Substitutions in a nanobody against TnpV

An arginine on a helix of TnpV, a protein from Bacillota, met the starting nanobody through charge, hydrogen bonding and side-chain packing at once. The structures described here were predicted by computer, and every outcome was calculated from the modelled interface rather than measured.

Target sequence: MSKIDVSYTEIDGVNIPNIQISNNSEDDRPLGKYGRMAMEYLKEQNPQRYMILKMDGTLMATMHWVQEKAVEKIEHITQQMLKSDPMPNTEDIMEKTRHMNSLRSAAEEIVLNELIYKVR

Starting nanobody: QVQLVESGGGLVQPGGSLRLSCVASGFTFITFDDLDMGWFRQAPGKEREGLSLILGLLSSFTSYSDSVKGRFTISRDNAKNTVYLQMNSLKPEDTAVYYCVAGDQISDSDSSYWGQGTQVTVSS

Predicted structure:
Amino acid sequence: MSKIDVSYTEIDGVNIPNIQISNNSEDDRPLGKYGRMAMEYLKEQNPQRYMILKMDGTLMATMHWVQEKAVEKIEHITQQMLKSDPMPNTEDIMEKTRHMNSLRSAAEEIVLNELIYKVR
Amino acid sequence: QVQLVESGGGLVQPGGSLRLSCVASGFTFITFDDLDMGWFRQAPGKEREGLSLILGLLSSFTSYSDSVKGRFTISRDNAKNTVYLQMNSLKPEDTAVYYCVAGDQISDSDSSYWGQGTQVTVSS
């Protein structure tokens, strides 16, 4: 029997793999924050597309892919922001953490608007 | 409600090592992967001291206080909902109750979850 045949569907300018139904244990793992946000947005804004992915058995693999891409972009943007807005010179690790949380929140807003909450 | 349970404390000689573990449970609307995790300690008569933090979703970003940098290492295993503190080259000054802490990666509130603490004693 051949391996999974992967095709892609474009959602909001992003190519999303159309993964055939498989018993993939990674698809049973909890969906991360951005994958959940993407799924809720898809369900609300394009319920026909949501149902297609669900009936194809590819919904969770697609949402995990979105999660992974979102995290990758947030990490990249946050690292770039650190270059222009560096860690404060302090011994207080809570102040350092608040700084990182601020940068992460700014990066998150960019990624949500560019990747997850795109109406097409 | 998130609950945190520390383990791995005990008595150790100066120069020795311990590995603390903190297992998280009780998730409803968040996953462990999303949580920022950290370790604090408090010695008798001293203020609580933050030691190390590891961010959720940005786990490449870790931080350490100067007092433990180079000796302690924070890590996490998201598959086991566990954060670790590897403590090497222990000194008598490291004697304290060690607390695991967790918070939502959204830092719009002061709601952090704390474990009950585990005693670490470093003495000859």

Numbering runs sequentially along each chain, without an antibody scheme. The arginine, target R104, formed a salt bridge with binder D36 in CDR1, and in CDR2 it hydrogen-bonded to the backbone of G56 and lay against L58. Each trial altered the working design, meaning the best one found up to that point.

The first trial made Q105→D in CDR3, and predicted binding was about the same. The glutamine had only grazed target N101 and R104, whereas the aspartate rested against N101 and hydrogen-bonded to it. A new hydrogen bond may gain little when both partners must give up water to form it. The substitution was not kept.

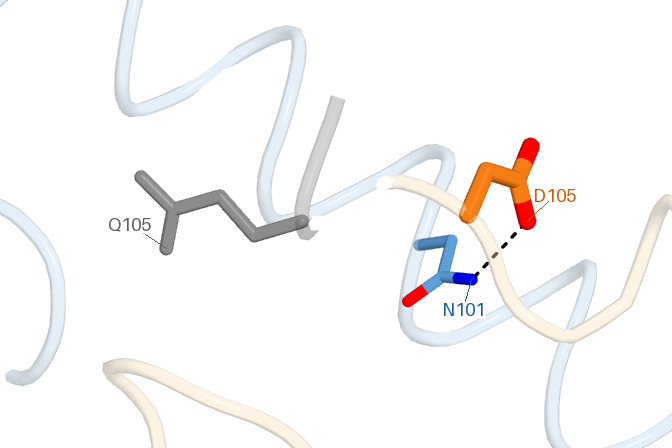
Q105→D is shown by target N101, with the old binder laid onto the new pose, the old side chain gray, the new one orange and the target blue. The close-ups each come from a single predicted structure, whose polar contacts are dashed; the text counts only contacts that most of the models share.

The D34→Q variant, altered in CDR1, was predicted to bind about as strongly as the working design. The aspartate's salt bridge to target R36 gave way to contact with target G32 and K33, including a hydrogen bond to the K33 backbone. The exchange seemed roughly even, and D34 stayed.

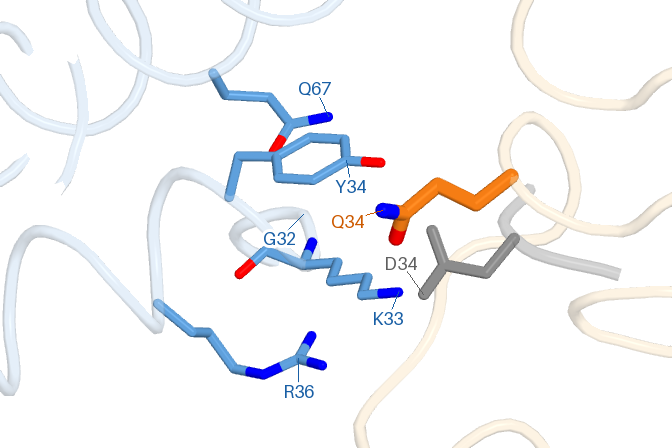
D34→Q is shown with target G32, K33 and R36.

Carrying L58→F in CDR2 and Q105→Y in CDR3, the modelled complex appeared about as stable as the working design. The phenylalanine kept the leucine's contacts with target E75 and R104 but lost I74, while the tyrosine settled against target N101 and R104. Together the rings brought no clear advantage, and neither was retained.

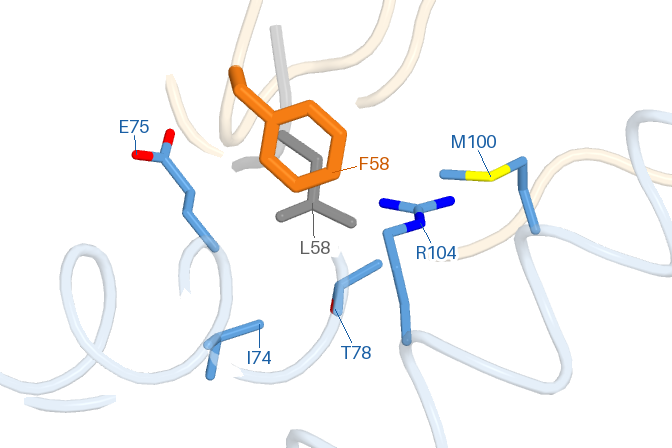
L58→F is shown with target I74, E75 and R104.

With S112→R introduced in CDR3, predicted affinity rose sharply. The serine had made no consistent contact, but the arginine reached target M94, a helical residue also touched by binder F40. Arginine's long side chain offers packing surface as well as charge, which may suit a methionine. Elsewhere, binder L53 gained contact with M94, and binder D36 and Q105 gained hydrogen bonds to target N101 and S105, respectively. Part of the benefit may therefore have come from better seating overall. R112 entered the working design.

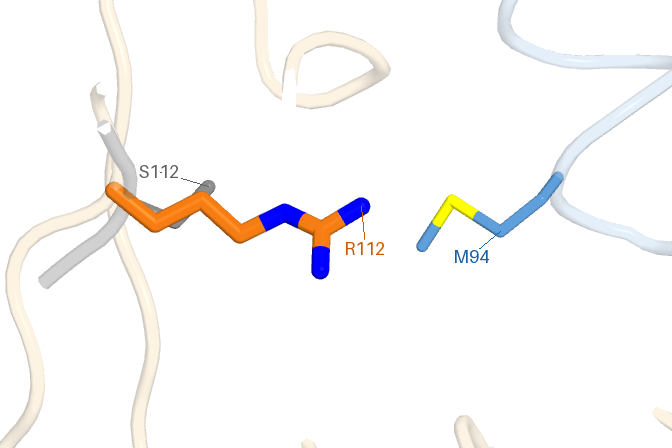
S112→R is shown with target M94.

Computed binding after L53→M and L55→Y, both in CDR2, was essentially unchanged. Position 53 traded target M94 and T97 for I93. The tyrosine preserved the contact with target M100 and added packing and a hydrogen bond to T97. Binder F61 also shifted from target M87 to Q79 and L82. Gains and losses may have cancelled, and both leucines remained.

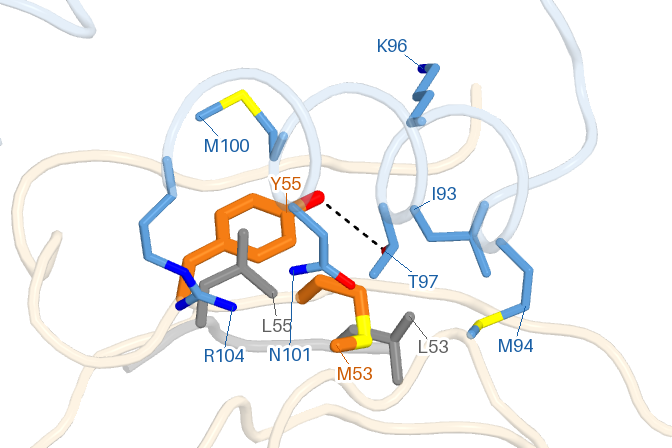
L53→M and L55→Y are shown with target I93, M94, T97 and M100.

The L57→F variant, changed in CDR2, was expected to bind less strongly. The leucine had nestled against target Y34 and V71, while the phenylalanine merely brushed them and E75. The backbone of binder I106 also lost its hydrogen bond to target N101. A larger hydrophobic side chain does not necessarily fit more closely, and this one was dropped.

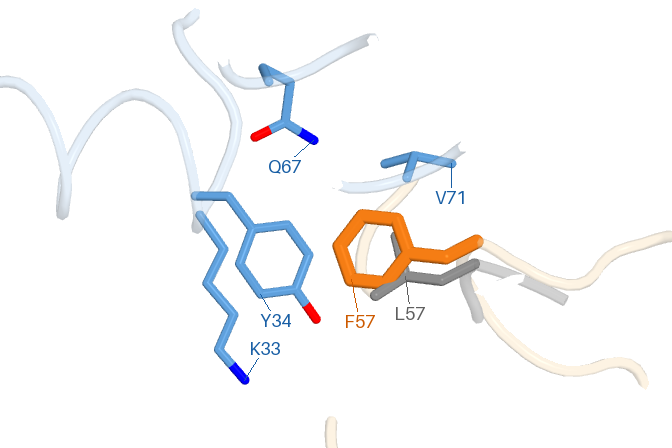
L57→F is shown with target Y34, Q67 and V71.

With S107→T in CDR3, the predicted complex looked less stable than the working design. The serine had touched target T97 and R98 and hydrogen-bonded to N101 through both backbone and side chain. Threonine kept the packing and added target M94, but lost those bonds, as binder D36 lost its own to N101. Its extra methyl group may have disturbed a closely fitted polar network. S107 stayed.

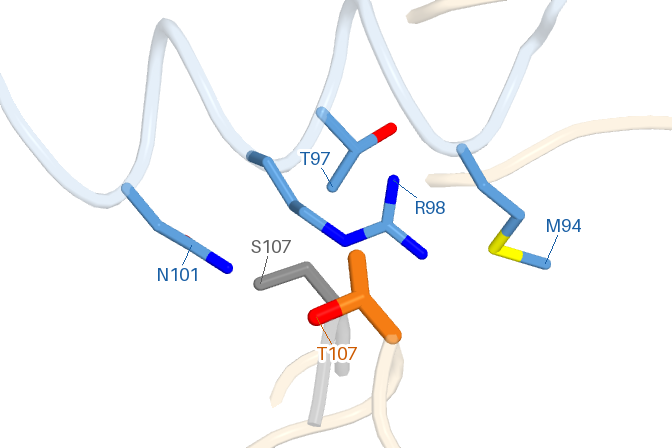
S107→T is shown with target M94, T97, R98 and N101.

When G56→A and F61→W were introduced together in CDR2, computed affinity rose. Alanine kept the backbone hydrogen bond to target R104. The phenylalanine had covered target M87 and M100, and the broader tryptophan extended to K96 and T97 as well. Other gains included a salt bridge from binder D34 to target R36 and a backbone hydrogen bond from binder L58 to target E75. Wider packing is a plausible cause, as is a loop stiffened by replacing glycine, but the trial did not separate them. Both substitutions were carried forward.

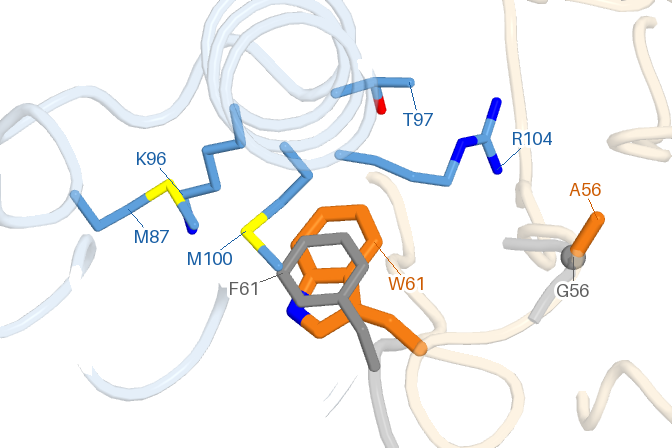
G56→A and F61→W are shown with target M87, K96, T97, M100 and R104.

Binding after D34→E in CDR1 was predicted to be much the same. Glutamate retained the salt bridge to target R36 and the contact with K33, adding a hydrogen bond to the K33 backbone. The position apparently accommodated either length of acid, and D34 was left in place.

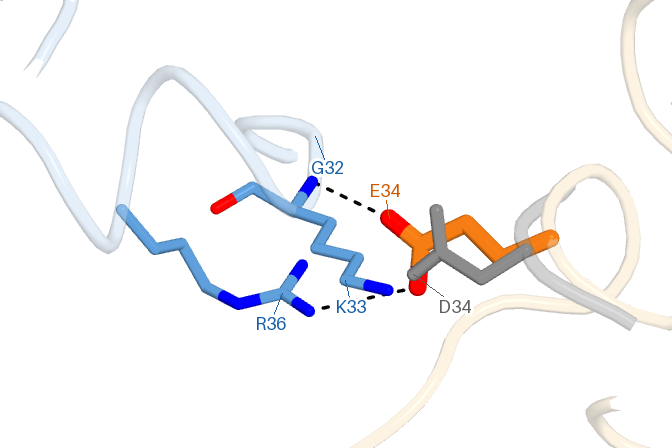
D34→E is shown with target G32, K33 and R36.

The L55→S variant in CDR2 was predicted to bind far less strongly. Leucine had leaned on target M100, whereas the small, polar serine left it and only skimmed R104. The hydrogen bonds from binder D36 to target N101 and from binder A56 to target R104 disappeared, as did binder L53's contact with target M94. This suggests that bulk at position 55 supported the surrounding interface, which fits the earlier tolerance of tyrosine. L55 was retained.

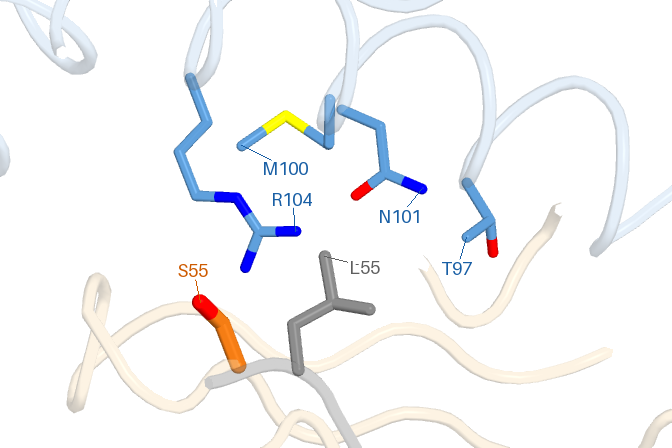
L55→S is shown with target M100, N101 and R104.

Carrying A56→S in CDR2, the modelled complex appeared less stable. Serine kept the backbone hydrogen bond to target R104 and added one from its hydroxyl. However, the backbones of binder L58 and I106 lost their bonds to target E75 and N101, respectively. Accommodating the hydroxyl may have cost more than it returned, and A56 stayed.

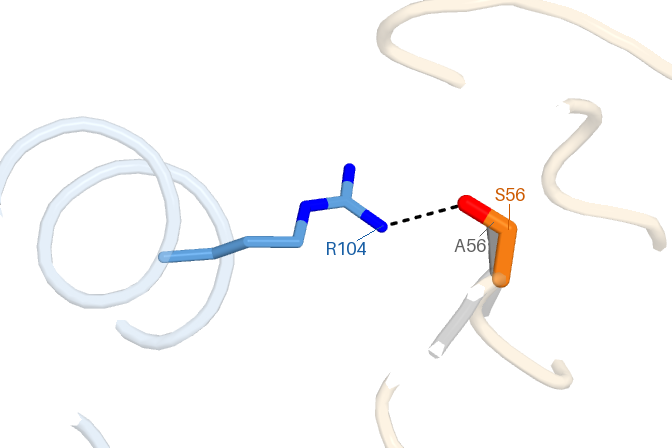
A56→S is shown with target R104.

With L57→Y introduced in CDR2, predicted affinity increased. Tyrosine held on to target Y34 and V71, gave up I74, and hydrogen-bonded to Q67, while binder L58 lost its backbone bond to target E75. Phenylalanine, which lacks only the hydroxyl, had fared worse than leucine here. That points to the bond with Q67 as the useful feature, although phenylalanine was tested in an earlier working design. Y57 was adopted.

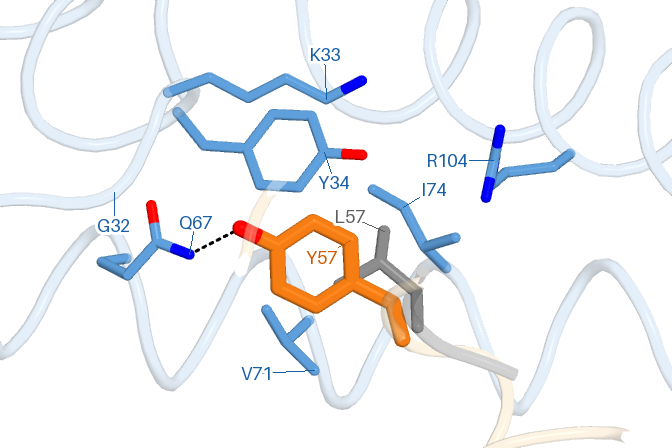
L57→Y is shown with target Y34, Q67, V71 and I74.

Modelled binding after T31→L in CDR1 and A56→W in CDR2 was weaker. The leucine lay against the target loop of P30, L31 and G32, which the threonine had hardly reached. The tryptophan contacted target Y34, V71, I74 and R104 but lacked alanine's backbone bond to R104. Binder D34 and D36 also lost their salt bridges to target R36 and R104. Added bulk seemingly displaced polar pairings, though neither substitution could be blamed alone. Both were discarded.

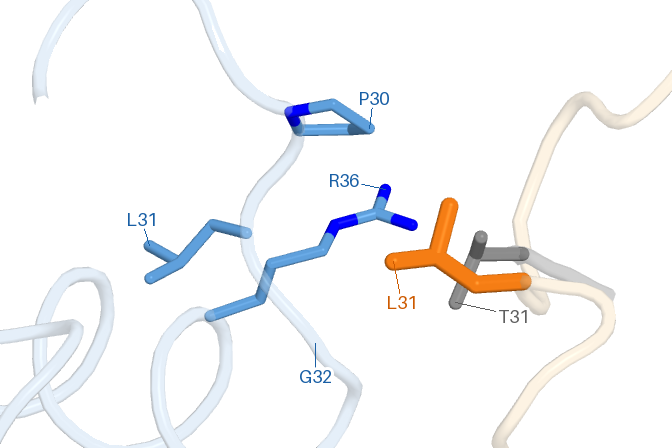
Binder T31→L is shown with target P30, L31, G32 and R36.

The S59→H variant in CDR2 was expected to bind about as strongly as the working design. Serine's side-chain hydrogen bond to target E75 was replaced by packing and a backbone bond to the same residue, and binder L58 regained its own bond there. These seemed comparable ways of meeting the glutamate, and S59 remained.

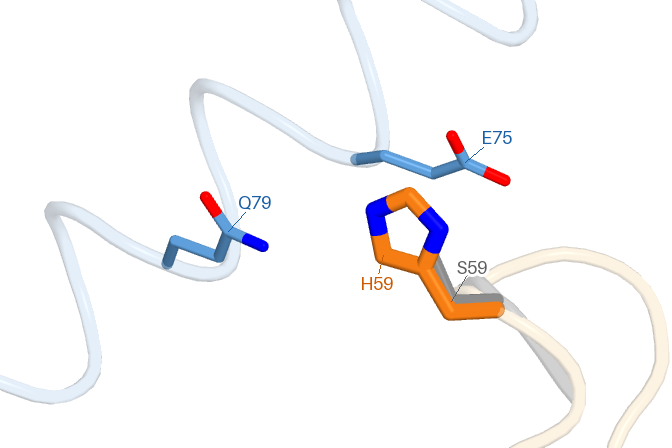
S59→H is shown with target E75 and Q79.

Bearing S59→K instead, the computed complex appeared about as stable as the working design. Lysine lay alongside target E75 without the serine's hydrogen bond, and no salt bridge appeared despite the opposite charges. The substitution was not kept.

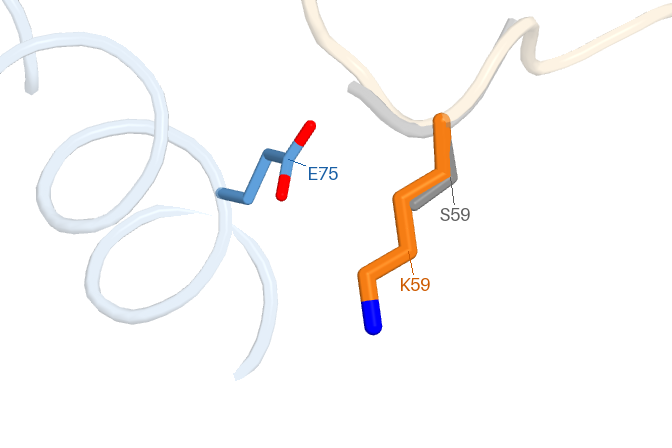
S59→K is shown with target E75.

The best design overall carried G56→A, L57→Y, F61→W and S112→R. Its interface was modelled with confidence, and it was predicted to bind far better than the starting nanobody.

Final sequence: QVQLVESGGGLVQPGGSLRLSCVASGFTFITFDDLDMGWFRQAPGKEREGLSLILAYLSSWTSYSDSVKGRFTISRDNAKNTVYLQMNSLKPEDTAVYYCVAGDQISDSDSRYWGQGTQVTVSS

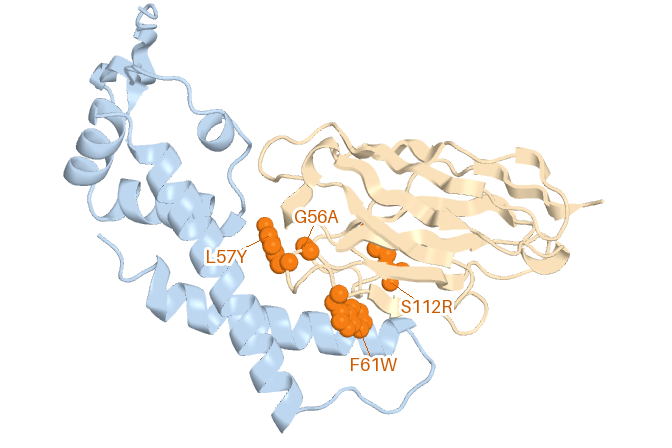
The whole final complex is shown with the target pale blue, the binder pale orange and the side chains that differ from the start as orange spheres.

Overall, the predictions favored a binder that covered the target's methionines with substantial side chains: L55 on M100, R112 with F40 and L53 around M94, and W61, tested only together with A56, across M87 and M100. At binder position 57 they favored tyrosine, with its ring against target Y34 and V71 and its hydroxyl available to Q67. They also favored preserving the polar network around target N101 and R104, through an acid at binder position 36, a small alanine at 56 and serine at 107. Binder positions 34, 59 and 105 tolerated the alternatives tried without clear gain. The changes to avoid were serine at 55 or 56, phenylalanine at 57, threonine at 107, and the bulky pair at 31 and 56, all of which cost existing hydrogen bonds or salt bridges in the models.